The target is a bacterial GIY-YIG domain-containing protein, possibly just one domain of it. The site, approached here by an antibody Fv, combines a highly charged helical surface with neighboring loops.

Target sequence: MQFHTVYILKCNDGKFYTGCSSNFEQRLEAHQNGEVSFTKTRLPVTVVQLSQFIDKKKAYDFERYLKSGSGIAFRNKRLV

Starting Fv: VH: QVQLQESGPGLVKPSQTLSLTCSFSGFNLDENPLEMGWIRQPSGKGLEWLAYIDDDDDKEYNPSLKSRLTISKDTSKNQVSLKITSVTAADTAVYFCARAIRFIFKYWGQGTLVTVSS VL: DIQMTQSTSSLSASVGDRVTITCRASQRISDDLAWYQQKPGKAVKLLIYYASKLHSGVPSRFSGSGSGTDYTLTISSLQQEDFATYFCQQFYSFPWTFGQGTKLEIK

The predicted pose of the binder on its target:
Amino acid sequence: MQFHTVYILKCNDGKFYTGCSSNFEQRLEAHQNGEVSFTKTRLPVTVVQLSQFIDKKKAYDFERYLKSGSGIAFRNKRLV
Amino acid sequence: QVQLQESGPGLVKPSQTLSLTCSFSGFNLDENPLEMGWIRQPSGKGLEWLAYIDDDDDKEYNPSLKSRLTISKDTSKNQVSLKITSVTAADTAVYFCARAIRFIFKYWGQGTLVTVSS
Amino acid sequence: DIQMTQSTSSLSASVGDRVTITCRASQRISDDLAWYQQKPGKAVKLLIYYASKLHSGVPSRFSGSGSGTDYTLTISSLQQEDFATYFCQQFYSFPWTFGQGTKLEIK
């Protein structure tokens, strides 16, 4: 069974990065190796929350939500 | 800058396999992992979605073409390919590849015409 | 499968006109709708996604609205370069499907 992971990283400057991957370990390695432009200048990063979905569409919808104004408020209150 | 270029055989005989390649460059794969699709358009007609592939090798196919479709990628060559088996005149169309970001086709190639004829 | 219907196949208008193009889904699609522009011999261009979000580099005279099953693309003041064919597409569920297209012609 393949999972689609919506993840939240905390950056060195206190900002958060939200992403989605079905291969989270590999995706996290790309961040830590400086291969992602947002987090490249904000290393080190730490994983602070993971949400797993069987349905890829629902994972993408949740990622979109977390990047919205109401989603950021929810994240700050309930996830981080 | 984002570029996509389809290449294909131009002319294919009925019952043969149609092979298409999409070469791409300028994607920010660190921000948005690879998602690619194929869409076709018969002359004077609408657009028909064919297939989708993502960075994790998850694939989706238009069921109207049944099992005739195979999508694949070669990330070392920055290429995505589509094969359509057992072609007929109904497969004559302009074929587009497109880059998707979270399912949305944000960038399209110019298209390549494939004609199926004896 | 979700059928997308653009009931108007062609539409005539003049430069400066406000133009509205409609698209109906056979079921609710939760605003998972995109609008595209196609000109002959050119790559297809994304205009609008999520029903109302303007894609980067698209002129602000383009806008999208609607919800549920009924969606519209509006061009507030038509320009010469806007004469093209316009397609809607749902990405709510596979298979992804397009409307038949609406050709916008010079009056």

Numbering runs sequentially along each chain and follows no antibody convention. All structures and outcomes here come from computation, and none from measurement.

On the target's helical surface, Y60 lies among K56, K57, D61, E63 and R64. In the starting design, heavy-chain F103 rests against K56, K57 and Y60, while heavy-chain R102 forms a salt bridge with E63. Other heavy-chain loops reach target S22, R27 and the stretch from E35 to S37. Each trial is compared with the template, the best design so far.

Trial 1 combines heavy-chain L29P, D56N, R102S and F103I, and the result is a large predicted loss. No reliable pose emerges, so any explanation rests on the old contacts. Serine cannot reproduce the arginine's salt bridge to target E63, isoleucine offers no ring to target Y60, and asparagine may alter the hydrogen bonds to target S22. Any of these could contribute.

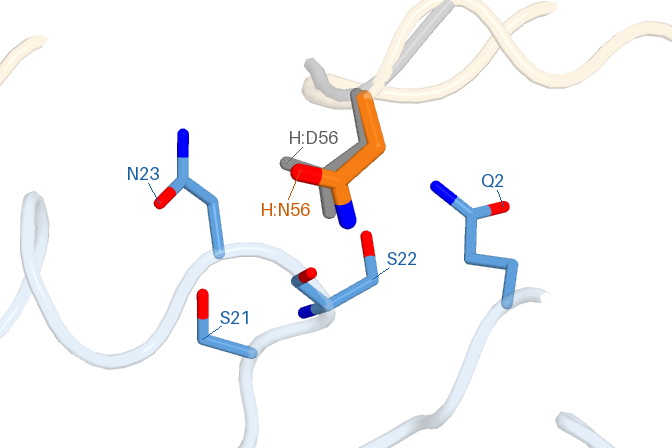
Heavy-chain D56N is overlaid on the template's pose, with the old side chain in gray, the new one in orange, and target Q2, S21, S22 and N23 in blue. Here and below, any dashes link polar atoms that lie close in one sampled model; the discussion ignores those that don't recur across predictions.

Trial 2, heavy-chain D54Y with F103Q, is predicted to destabilize the complex greatly. In the template, both residues meet target K56, the CDR-H2 aspartate through a salt bridge and the CDR-H3 ring through packing. The variant cannot be placed with confidence, perhaps because that lysine loses two partners at once.

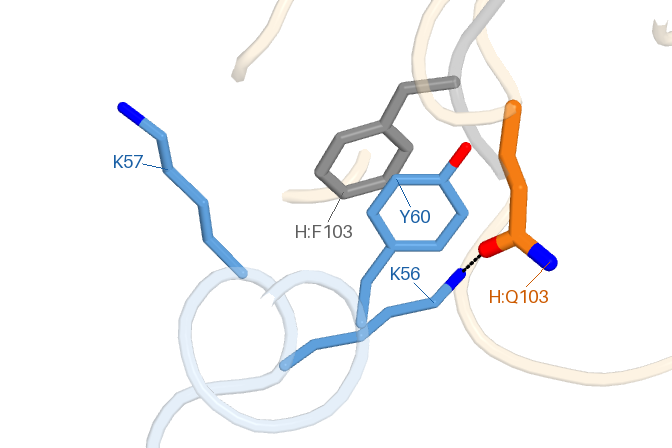
Heavy-chain F103Q is shown with target K56, K57 and Y60.

In trial 3, heavy-chain D30K, E31Q and F103E join light-chain F91E, giving another large predicted loss. The pose is again uncertain. Glutamates near target K56 and K57 might seem attractive, but a lysine also has a long hydrocarbon stem, which an aromatic ring probably covers better. The two CDR-H1 mutations may share the blame.

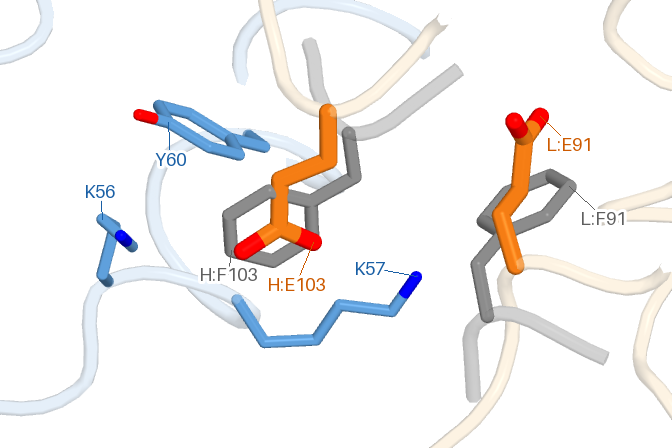
Heavy-chain F103E and light-chain F91E appear beside target K56, K57 and Y60.

Trial 4 makes heavy-chain D30S, Y52V and D54Y plus light-chain Y50H, with essentially no predicted change. Target K56 loses its hydrogen bond from heavy-chain Y52 and its salt bridge from D54. However, the new Y54 packs against it, as does heavy-chain D58, and heavy-chain D56 takes over the salt bridge. This acidic loop seems able to supply a substitute partner. Heavy-chain S30 keeps the backbone hydrogen bond to target R27, and light-chain H50 adds a hydrogen bond to target R64. The template stays.

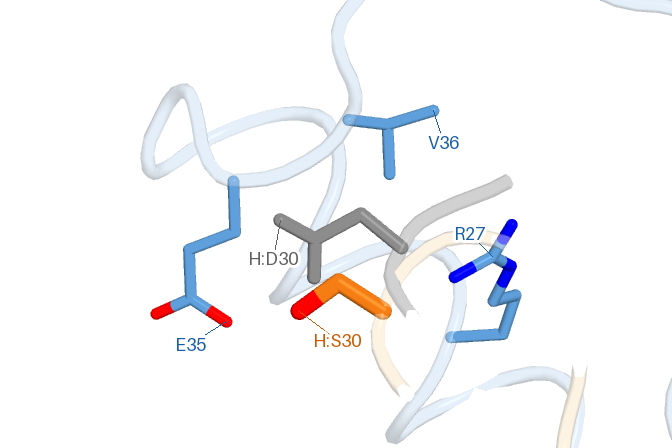
Heavy-chain D30S is shown near target R27, E35 and V36.

Heavy-chain D30L and E31I, in trial 5, also leave predicted stability about level. Leucine removes a negative charge beside target E35 and packs against that residue. Isoleucine gives up the hydrogen bond to target S37, though its backbone bonds to target R27. A benefit and a cost may cancel, and neither mutation is kept.

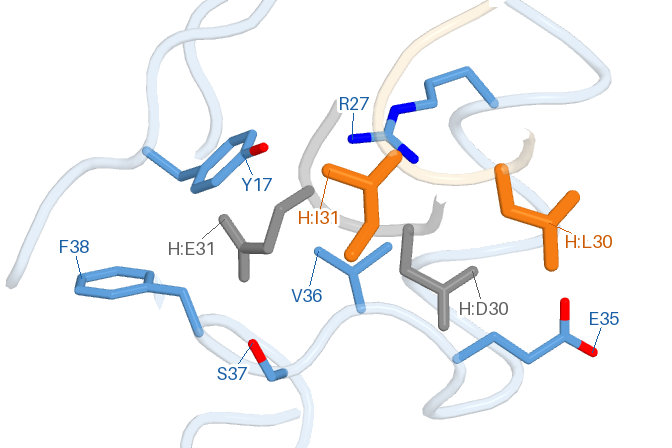
Heavy-chain D30L and E31I are drawn with target residues including R27, E35, V36 and S37.

Trial 6 pairs heavy-chain E35L with D58Q and brings a predicted loss. Heavy-chain E35 lies against target Y60, whereas leucine finds no lasting contact. Q58 replaces the aspartate's glancing contacts with a hydrogen bond to the backbone of target C20 and packing on target R27. These belong to a different pose, so they cannot be read as simple additions to the old interface.

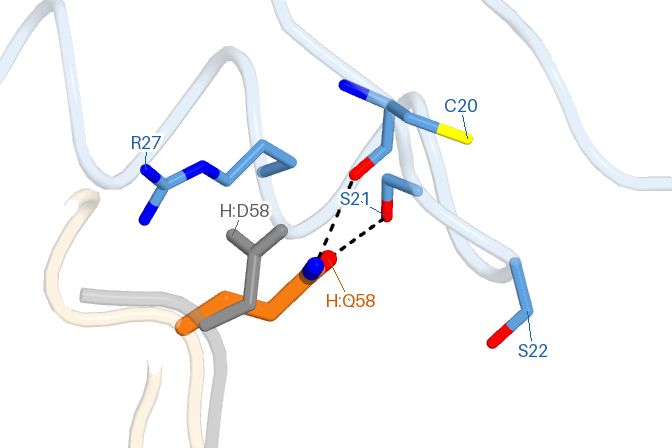
Heavy-chain D58Q is shown with target C20, S21, S22 and R27, with the template overlaid on the new pose.

Trial 7 introduces heavy-chain L29W, E31H, D56Q and D58N, which together are predicted to destabilize the complex severely. No dependable arrangement is found. The mutations replace the hydrogen-bonding partners of target S37 and S22 and remove negative charge near target K56, while the bulky tryptophan could disturb CDR-H1.

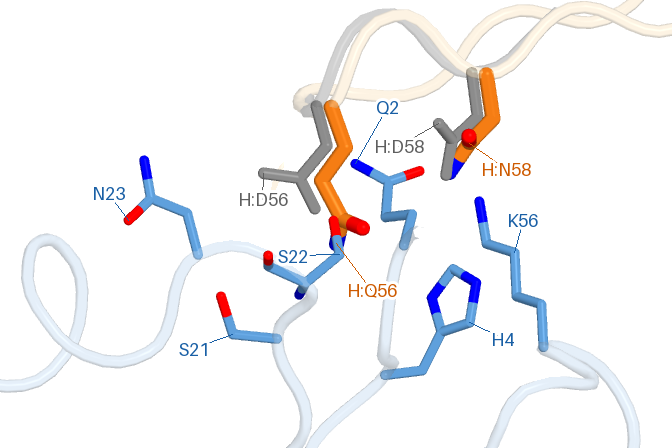
Heavy-chain D56Q and D58N are overlaid on the template's pose near target Q2, H4, S22 and K56.

For trial 8, heavy-chain D56H, D58T and R102M accompany light-chain D32W, and the predicted loss is again large. Methionine and tryptophan cannot make the template's salt bridges to target E63 and K57, respectively, and CDR-H2 becomes less acidic. Poorer charge matching is a plausible cause, though there is no trustworthy pose to check it against.

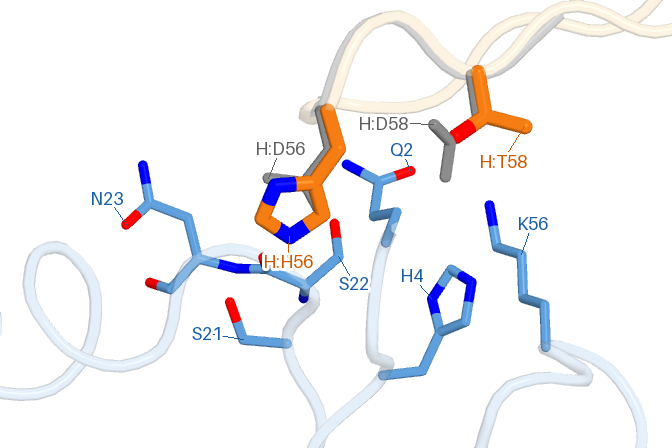
Heavy-chain D56H and D58T are placed on the template's pose beside target Q2, H4, S22 and K56.

Trial 9, heavy-chain D55E with light-chain F91W, yields a predicted gain. D55 has no lasting target contact, and the longer glutamate just reaches target S22. In CDR-L3, tryptophan only grazes target K57, as phenylalanine does. Such faint contacts do not explain the gain. Both mutations enter the template.

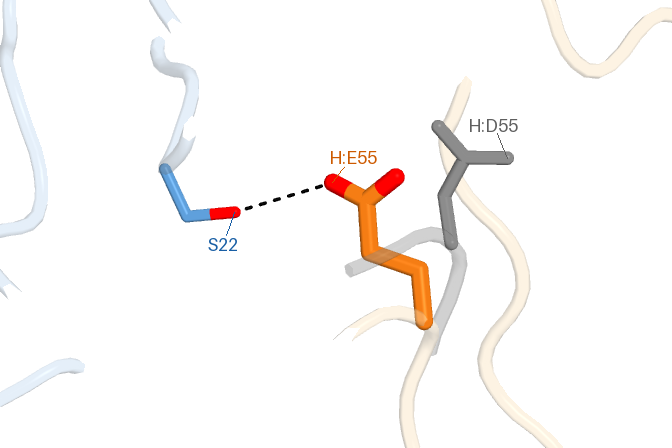
Heavy-chain D55E is shown beside target S22.

Trial 10 combines heavy-chain D30I, I101N and F103Y with the reversal E55D, and is predicted to stabilize the complex. I30 keeps the backbone hydrogen bond to target R27 and the packing on target E35, without placing one acid beside another. Y103 preserves the ring's contacts with target K56, K57 and Y60, and its hydroxyl may suit these polar surroundings. Neither D55 nor N101 steadily touches the target. No single mutation can be credited, and all four are carried forward.

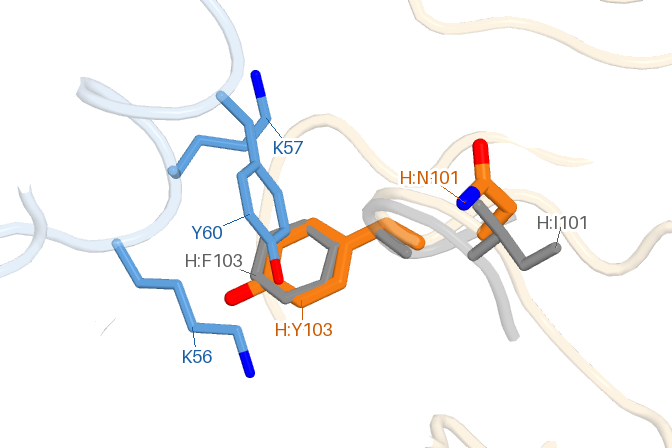
Heavy-chain F103Y and I101N appear with target K56, K57 and Y60.

In trial 11, heavy-chain D55E and N101I undo two of those mutations, for a further predicted gain. E55 again brushes target S22, position 101 still makes no steady contact, and heavy-chain E31 loses a backbone hydrogen bond to target R27, so the contacts offer little explanation. This variant becomes the template. It differs from the trial 9 design only by heavy-chain D30I and F103Y, which shows that the predictions favor those two as a pair.

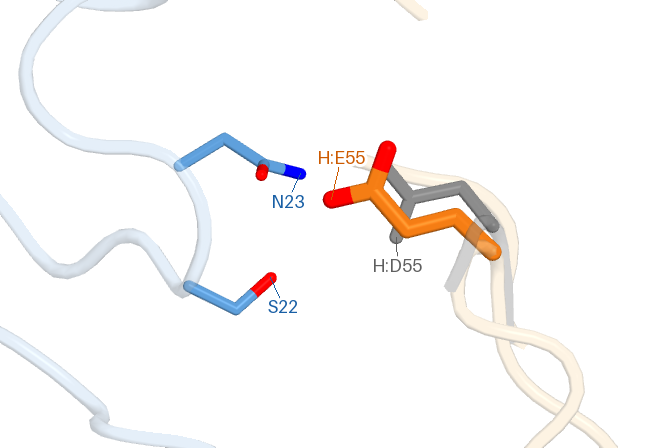
Heavy-chain D55E is drawn with target S22 and N23.

Heavy-chain I30E and E31I make up trial 12 and produce a predicted loss. The backbone bond from position 30 to target R27 survives, but a negative charge returns beside target E35. I31 also forfeits hydrogen bonds to the side chain and backbone of target S37. Trial 5 tolerates the same isoleucine alongside a nonpolar residue 30, which suggests that here its cost has nothing to offset it.

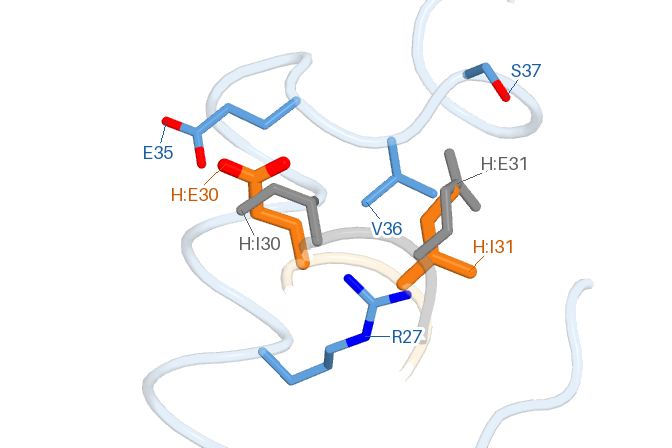
Heavy-chain I30E and E31I are shown with target R27, E35, V36 and S37.

Trial 13 tests heavy-chain E35V with R102F, and the pair is predicted to destabilize the complex sharply. Valine packs against target Y60, and phenylalanine against target Y60, E63 and R64. Yet the salt bridge to E63 disappears, the pose shifts, and heavy-chain Y103 no longer rests on target K56. Added nonpolar contact appears to be a poor exchange for a matched charge here.

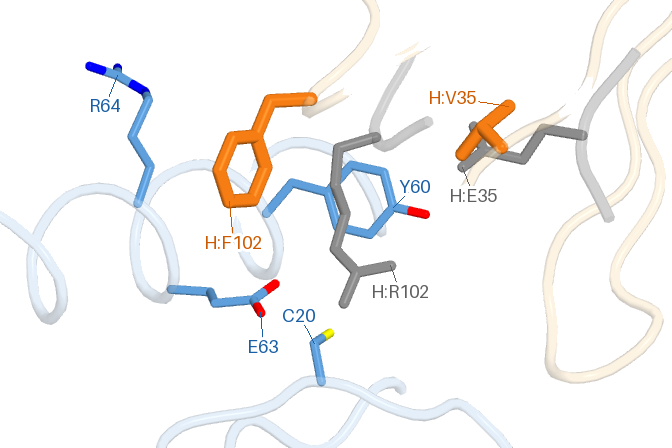
Heavy-chain R102F and E35V appear with target C20, Y60, E63 and R64.

With heavy-chain R102W and Y103Q, trial 14 gives a large predicted loss. The variant has no well-defined pose. CDR-H3 loses both the positive charge facing target E63 and the ring lying across target K56, K57 and Y60. An aromatic residue one position earlier apparently cannot stand in for them.

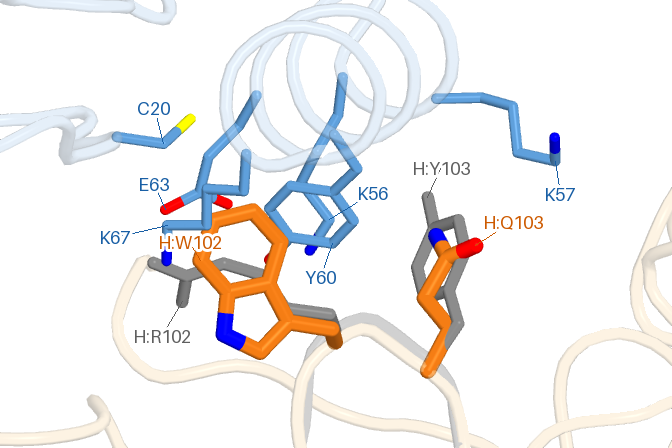
Heavy-chain R102W and Y103Q are overlaid on the template's pose near target K56, K57, Y60 and E63.

Trial 15 brings together heavy-chain E31D, D56G and Y103F and light-chain Y50G, resulting in a predicted loss. D31 retains the hydrogen bonds to target S37, and F103 packs much as tyrosine does. The glycines, however, remove the heavy-chain hydrogen bond to target S22 and the light-chain packing on target R64. These losses may outweigh new contacts elsewhere, including a salt bridge from heavy-chain D58 to target K56, though the conservative mutations could also matter.

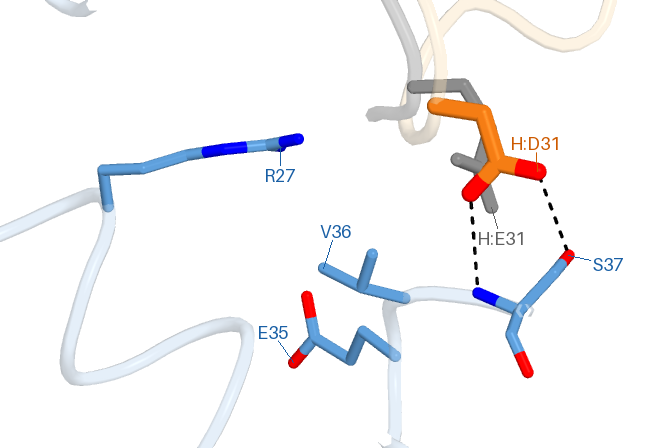
Heavy-chain E31D is shown with target R27, E35, V36 and S37.

Trial 16, heavy-chain A100V with light-chain W91L, is predicted to be roughly neutral. Neither residue at heavy-chain position 100 steadily contacts the target, and leucine skims target K57 just as tryptophan does. Heavy-chain E35 gains a hydrogen bond to target Y60 with no evident net benefit. The template is unchanged.

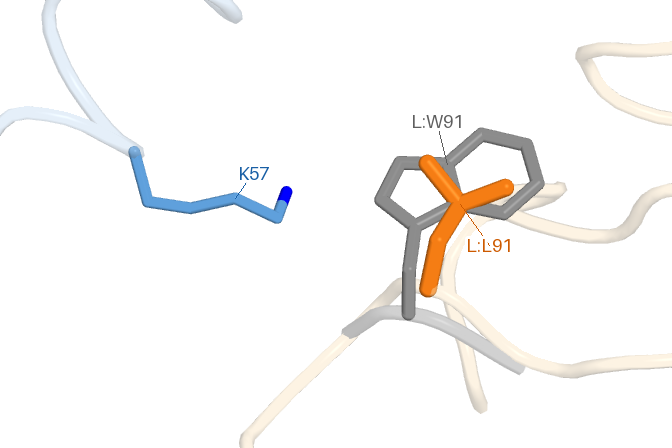
Light-chain W91L is drawn beside target K57.

The best design overall comes from trial 11. It carries heavy-chain D30I, D55E and F103Y and light-chain F91W, and shows a large predicted gain over the start, with a confidently modelled interface.

Final Fv: VH: QVQLQESGPGLVKPSQTLSLTCSFSGFNLIENPLEMGWIRQPSGKGLEWLAYIDEDDDKEYNPSLKSRLTISKDTSKNQVSLKITSVTAADTAVYFCARAIRYIFKYWGQGTLVTVSS VL: DIQMTQSTSSLSASVGDRVTITCRASQRISDDLAWYQQKPGKAVKLLIYYASKLHSGVPSRFSGSGSGTDYTLTISSLQQEDFATYFCQQWYSFPWTFGQGTKLEIK

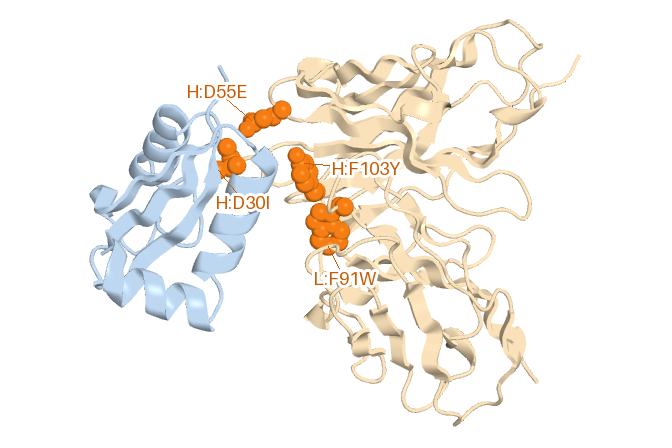
The whole final complex is shown with the target in pale blue, the Fv in pale orange, and side chains that differ from the start as orange spheres.

Against this target, the predictions favor a CDR-H3 with arginine at heavy-chain 102 to pair with target E63, and an aromatic ring at 103 to cover target K56, K57 and Y60. Every variant lacking either suffers a large predicted loss, although each also carries other mutations. Around this core, they favor an acidic CDR-H2 near target K56, with heavy-chain D56 bonding to target S22 and some freedom in which aspartate makes the salt bridge. The best design also sets light-chain D32 against target K57 and R64, and light-chain Y50 against R64.

In CDR-H1, the preferred combination is a nonpolar heavy-chain residue 30 beside target E35 and a hydrogen-bond acceptor at 31 for target S37. Heavy-chain E55 and I101 are favored together for reasons the contacts leave open, while light-chain 91 seems to accept leucine as well as a ring. The predictions argue against placing an acid beside target E35, trimming contact residues to glycine, or trading the core's charge pair for hydrophobic bulk.